Editing a nanobody against a Chitinophaga protein

Our starting design is a nanobody that lies against a largely helical surface of its target, a DUF4890 domain-containing protein from Chitinophaga. Everything here, structures and outcomes alike, comes from computation rather than experiment.

The target sequence: MVLKTKTRPAFLAAFLMLITFAASAQNKAILKDSTPEQLAKMQTEWMQEKLGLSTTQTAQVYDVNLQYARKNAPLLQSTAGKRSRFKKLKALQEEKLAALGKILDADQYKNYEALRKQMLNSIKESRK

The starting nanobody: EVQLVESGGGLVQAGGSLRLSCVASGINANLKGMAWYRQPPGNERDWVATIFFDRTYYADSVKGRFTVSRDNAKNTLYLQMNSLEPEDTATYYCWDGFNFIWGQGTLVTVSS

Residues are numbered sequentially along each chain, not by an antibody scheme. In the binder's CDR1, Lys32 pairs with target Glu49. CDR2 reaches across target residues from Phe21 to Trp46, while the aromatic side chains of CDR3 rest against the target's Phe21, Trp46, Leu115 and Met119. The framework joins in, with binder Trp47 near target Gln26 and Trp102 near target Ser122. Every edit is to the binder, and each trial is compared with the running best, initially this design.

We begin with T50S in CDR2, where the threonine touches target Phe21 and hydrogen-bonds to Gln26. The variant's affinity is estimated to be close to that of the running best, so we keep threonine. Serine holds the hydrogen bond but loses Phe21, suggesting that the methyl group adds little here.

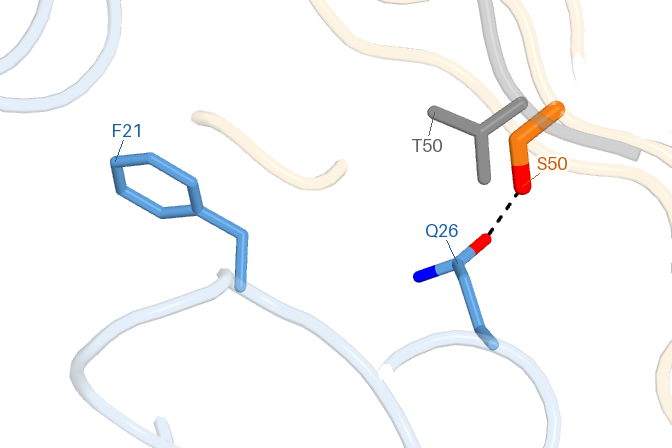
T50S near target Phe21 and Gln26, with the old side chain gray, the new one orange and target residues blue. Dashes in these pictures mark polar contacts in a single prediction; only those that persist from model to model count as bonds in the text.

The second trial combines N30H and F100L. Binder Asn30 only grazes target Glu49, while Phe100 lies against target Trp46, Leu115, Gln118 and Met119, its backbone bonded to Ser122. The pair is predicted to be detrimental to binding and is dropped. The binder shifts, and histidine gains a hydrogen bond to Glu49, but leucine retains only Gln118 and Met119. Losing the broad ring may be the cost, though we cannot separate the edits.

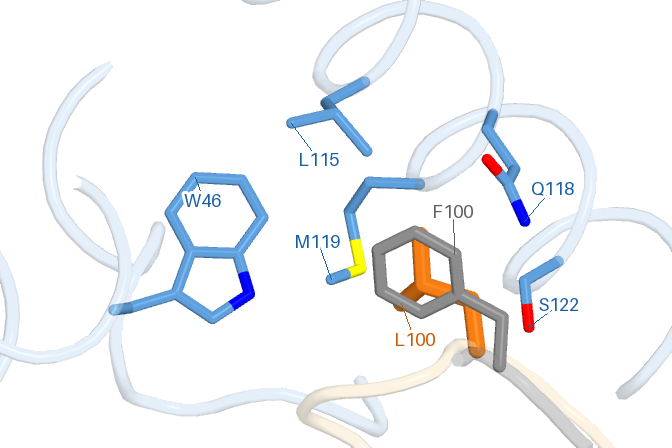
F100L with target Trp46, Leu115, Gln118, Met119 and Ser122.

Next is I101P, at a CDR3 residue with no lasting target contact. Predicted affinity after this edit is greatly reduced, and isoleucine stays. No reliable binding arrangement emerges, so contacts cannot explain the result. Proline restricts the backbone and removes an amide hydrogen, which may distort the loop between binder Phe100 and Trp102.

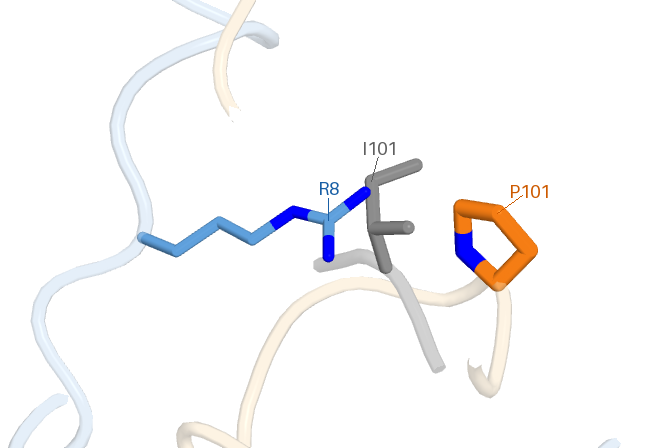
I101P with target Arg8.

Now take F98W in CDR3. The phenylalanine rests against target Trp46, Glu49 and Lys50, with a backbone hydrogen bond to Lys50. Given this edit, the binder is expected to bind better, and the variant becomes the running best. The binder repositions: tryptophan lies against Glu45, Trp46 and Glu49, hydrogen-bonds to Glu49, and bonds through its backbone to Trp46. Binder Lys32 also gains a salt bridge to target Glu45. An indole offers both a broad face and a hydrogen-bond donor, which plausibly suits this mixed aromatic and acidic patch.

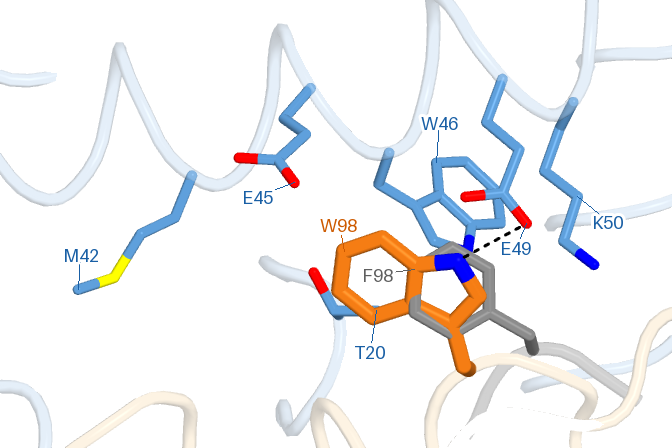
F98W with target Glu45, Trp46, Glu49 and Lys50.

The fifth trial pairs R55S with W95Q. In the running best, binder Arg55 forms a salt bridge with target Asp33 and hydrogen-bonds to its backbone, Ser34 and Gln38. Binder Trp95 touches target Phe21 and bonds to Ser122. When both edits are introduced, the modelled complex is weaker, and neither is kept. Neither replacement holds a steady contact, and binder Tyr57 loses its bond to Asp33. Either shortened side chain could be responsible.

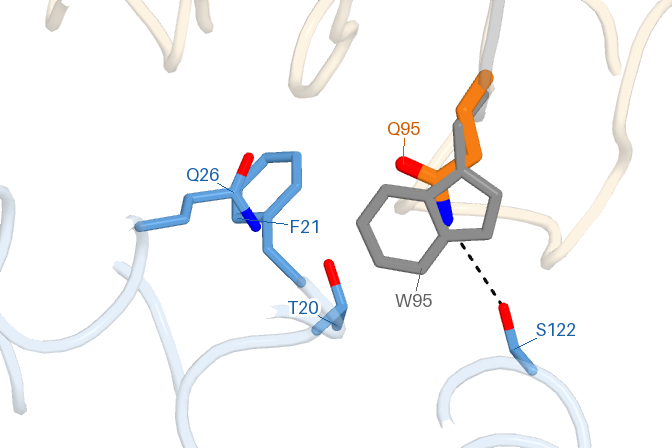
W95Q with target Thr20, Phe21, Gln26 and Ser122.

W98V replaces the tryptophan lying against target Glu45, Trp46 and Glu49. This variant's affinity is estimated to be lower than that of the running best, so tryptophan remains. Valine keeps its contact and backbone bond with Trp46 but reaches neither glutamate, and binder Lys32 loses its bridge to Glu45. A small hydrophobic group apparently cannot serve the acidic side of this patch.

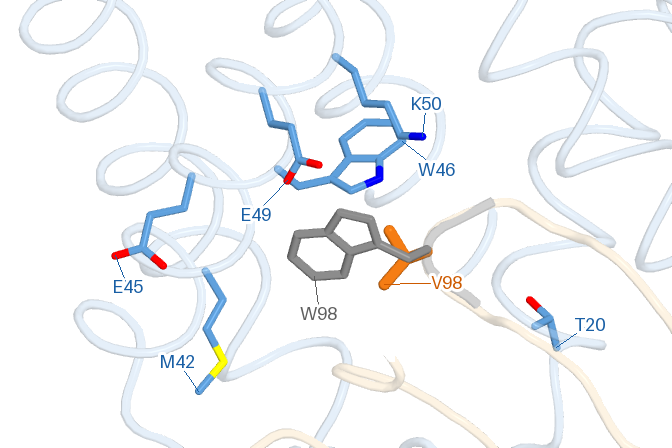
W98V with target Glu45, Trp46 and Glu49.

With F53M we move to a CDR2 ring that touches target Met42 and Glu45. The edit is predicted to be roughly neutral for binding, and we stay with phenylalanine. The binder shifts, and methionine settles against Gln38 and Met42. A flexible hydrophobic chain seems able to stand in for the ring.

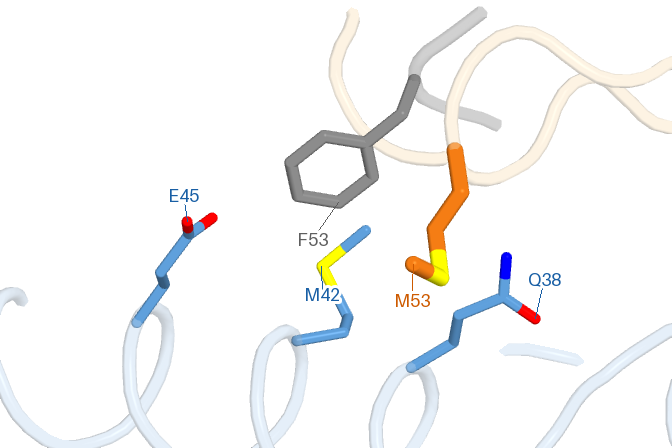
F53M with target Gln38, Met42 and Glu45.

Then comes G97R, at a CDR3 glycine that just brushes target Thr20. Predicted affinity is improved, and we carry this edit forward alongside F98W. Arginine lies along target Gln26 and hydrogen-bonds to both Gln26 and Asn27. Binder Tyr37 gains a bond to Gln26 as Trp47 loses one. The likely benefit is reach, since a long side chain tipped with donors can engage amides that glycine leaves alone.

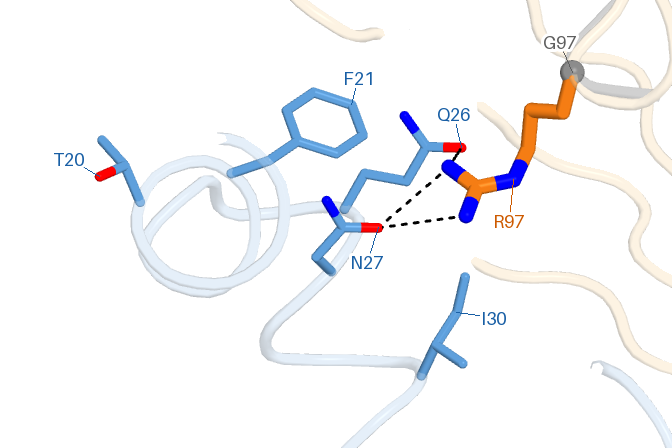
G97R with target Thr20, Phe21, Gln26, Asn27 and Ile30.

F53G removes the ring resting on target Met42 and Glu45. With this edit the binder is expected to bind worse, so we set it aside. Glycine scarcely meets Met42, and nearby binder Arg55 loses its salt bridge to target Asp33 and its bonds to Ser34 and Gln38. Taken with the methionine result, this suggests that position 53 needs some bulk, to cover Met42 and perhaps to steady the loop.

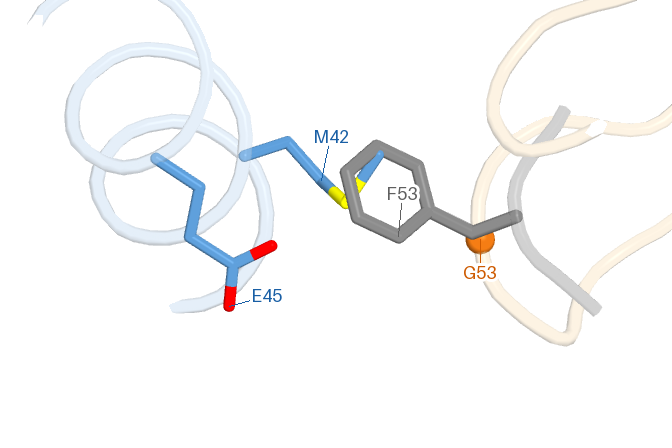
F53G with target Met42 and Glu45.

R55M alters the arginine that engages target Asp33, Ser34 and Gln38. When it is introduced, the computed complex is weaker, and arginine stays. Methionine simply leans on Gln38, while binder Tyr57 trades its bond to Asp33 for one to Ser34. Length without charge or hydrogen-bond donors appears insufficient here.

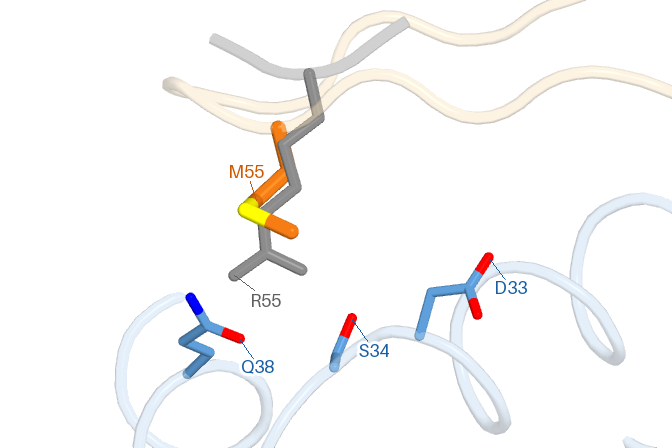
R55M with target Asp33, Ser34 and Gln38.

R55H puts histidine in place of that same arginine and its polar links. The variant's affinity is estimated to be lower than that of the running best, and it is not kept. Histidine makes only glancing contact with target Gln38 and Met42. It can form hydrogen bonds, but is shorter and usually uncharged, so the site probably wants reach and positive charge together.

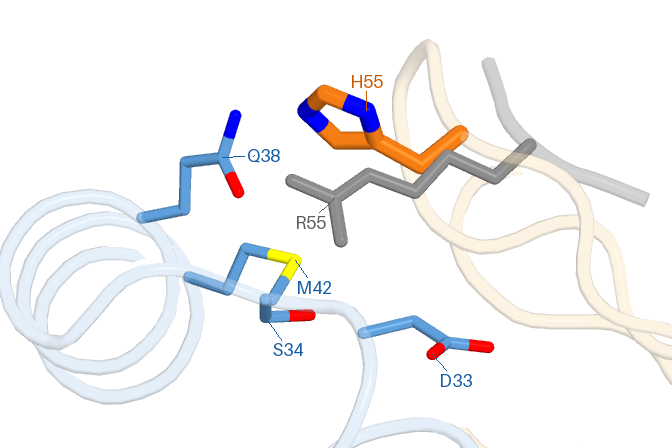
R55H with target Asp33, Ser34, Gln38 and Met42.

The twelfth trial joins G33F and F52M. Binder Gly33, in CDR1, has no steady contact, while Phe52, in CDR2, sits against target Ile30 and Met42. Together the edits are predicted to be beneficial for binding, and both enter the running best. The new ring and the methionine each touch Ile30 and Met42, and binder Arg97 now meets target Phe21. Fuller coverage of this hydrophobic patch is a reasonable explanation, but neither edit can claim the credit alone.

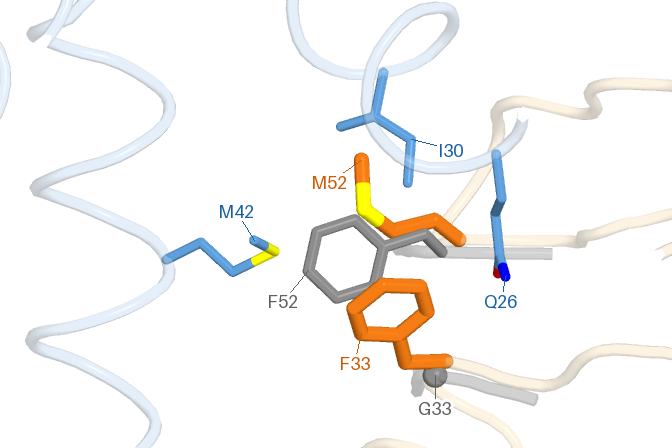
G33F and F52M with target Gln26, Ile30 and Met42.

Next door is K32N, replacing the lysine that bridges target Glu45 and Glu49. Predicted affinity is sharply reduced, and we retain lysine. Asparagine finds no lasting partner. A short, neutral amide is probably a poor substitute for a long cation between neighbouring acids.

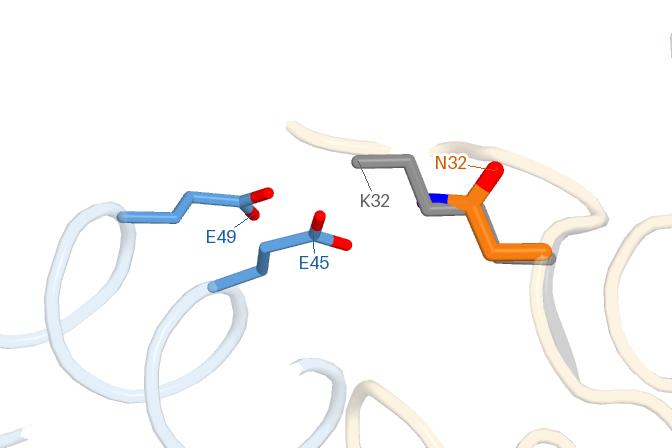
K32N with target Glu45 and Glu49.

We turn to Y57N with W98R. Binder Tyr57 lies against target Ala29, Ile30 and Asp33 and hydrogen-bonds to Asp33, while Trp98 covers target Glu45, Trp46 and Glu49. Given both edits, the binder is expected to bind far worse, and both are discarded. The model yields no dependable placement, leaving no new contacts to interpret. Arginine might seem a match for the glutamates, but this pair removes aromatic rings at separate sites, and we cannot apportion the loss.

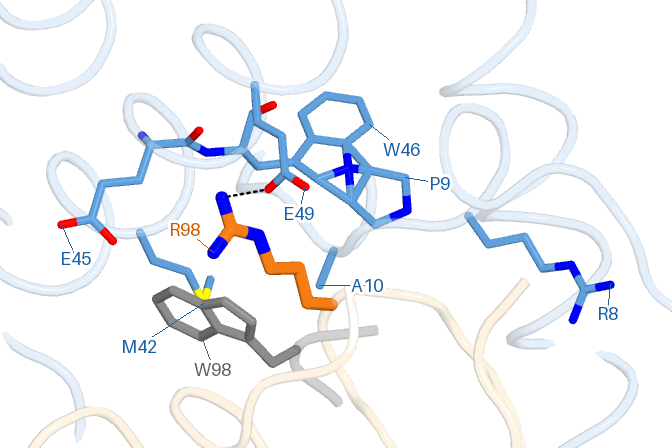
W98R with target Arg8, Pro9, Ala10, Met42, Glu45, Trp46 and Glu49.

W98F restores the original residue in place of the tryptophan on target Glu45, Trp46 and Glu49. With it, the modelled complex is much weaker, so tryptophan stays. Phenylalanine sits against Glu49 and Lys50, its backbone bonded to Lys50, and the hydrogen bond to Glu49 disappears. As with valine, binder Lys32 loses Glu45. The indole thus seems to support a local network that a plain ring cannot.

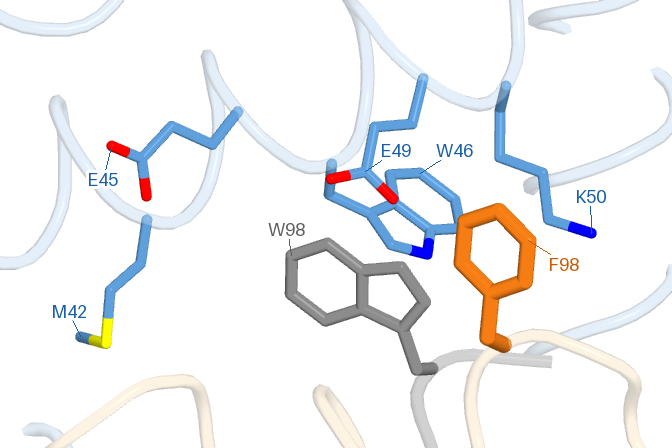
W98F with target Glu45, Trp46, Glu49 and Lys50.

Now R97G accompanies W98F. Binder Arg97 touches target Phe21 and bonds to Gln26 and Asn27, and Trp98 occupies its patch around target Trp46. This variant's affinity is estimated to be far lower than that of the running best, and we keep neither edit. The binder shifts, glycine only skims target Trp46 and Met119, and phenylalanine again bonds through its backbone to Lys50. Since W98F alone brings a large predicted loss, the arginine's share is unclear.

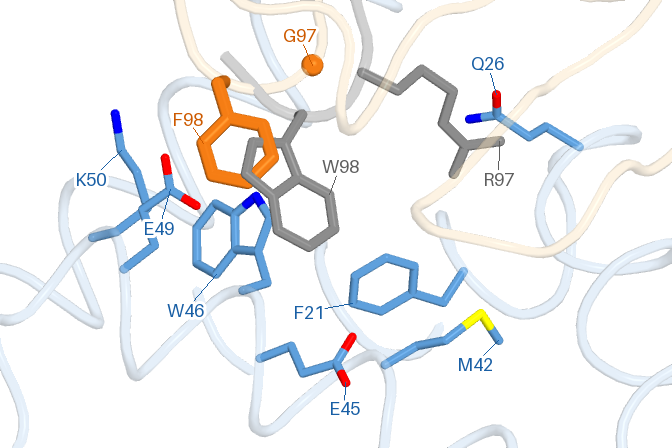
R97G and W98F with target Phe21, Gln26, Glu45, Trp46, Glu49 and Lys50.

Another pairing, K32N with R97G, replaces the lysine at target Glu45 and Glu49 and the arginine at target Phe21, Gln26 and Asn27. It is predicted to be detrimental to binding and is dropped. Neither new residue keeps a steady contact, and binder Trp95 stops packing against target Ser122 and Ile123. Losing both polar attachments plausibly hurts, yet the predicted loss is milder than for K32N alone, which the contacts do not explain.

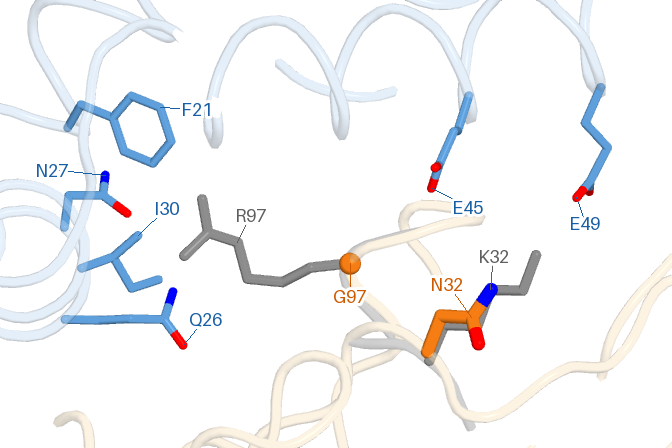
K32N and R97G with target Phe21, Gln26, Asn27, Glu45 and Glu49.

Y57S changes the tyrosine that covers target Ala29, Ile30 and Asp33. Predicted affinity is reduced, and tyrosine remains. Serine still touches Ala29 and hydrogen-bonds to Asp33, but leaves Ile30, and binder Arg55 loses its salt bridge to Asp33 and its bond to Ser34. A hydroxyl alone seems insufficient, with the ring probably supplying packing and supporting the arginine.

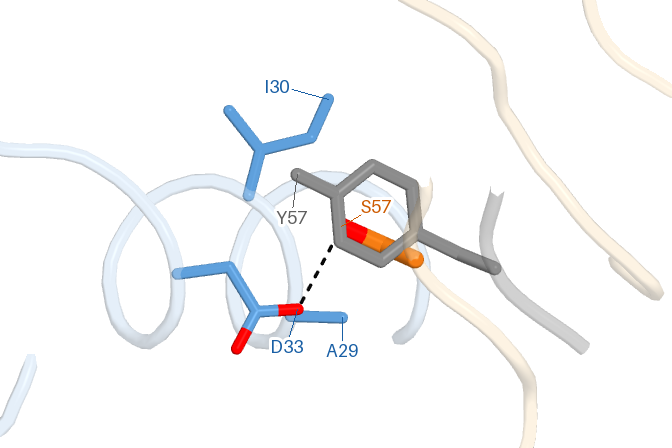
Y57S with target Ala29, Ile30 and Asp33.

The best design overall carries G33F, F52M, G97R and F98W. It is predicted to bind far better than the start, with a confidently modelled interface.

Its sequence: EVQLVESGGGLVQAGGSLRLSCVASGINANLKFMAWYRQPPGNERDWVATIMFDRTYYADSVKGRFTVSRDNAKNTLYLQMNSLEPEDTATYYCWDRWNFIWGQGTLVTVSS

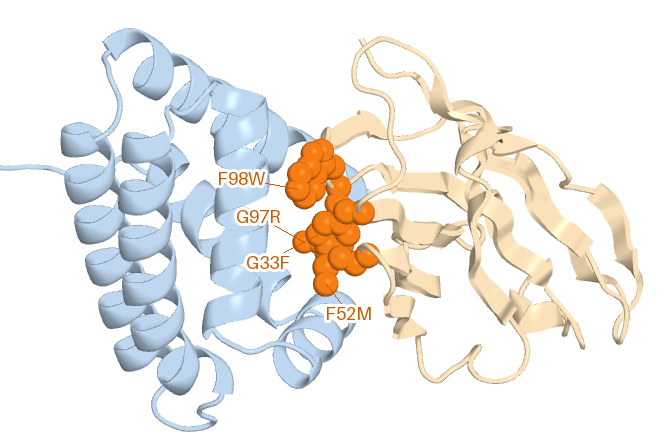
The whole final complex, with the target pale blue, the binder pale orange and side chains that differ from the start as orange spheres.

So what does this target want? At its Glu45, Trp46 and Glu49, the predictions favor a long cation at binder position 32 and tryptophan at 98, and changing either can be very costly. They favor arginine at 55 and tyrosine at 57 around target Asp33, and arginine at 97 for target Gln26 and Asn27. Over target Ile30 and Met42 they favor hydrophobic bulk, with Phe33 and Met52 as a pair and phenylalanine or methionine at 53. Binder Trp95 and Phe100 are worth keeping against the surface around target Phe21, Trp46 and Met119, though they were changed only in combinations. Position 50 tolerated serine when tried. The predictions argue against neutral replacements at 32 and 55, against shrinking 53 to glycine or trimming the rings at 57 and 98, and against proline at 101, even though the isoleucine there makes no steady contact with the target.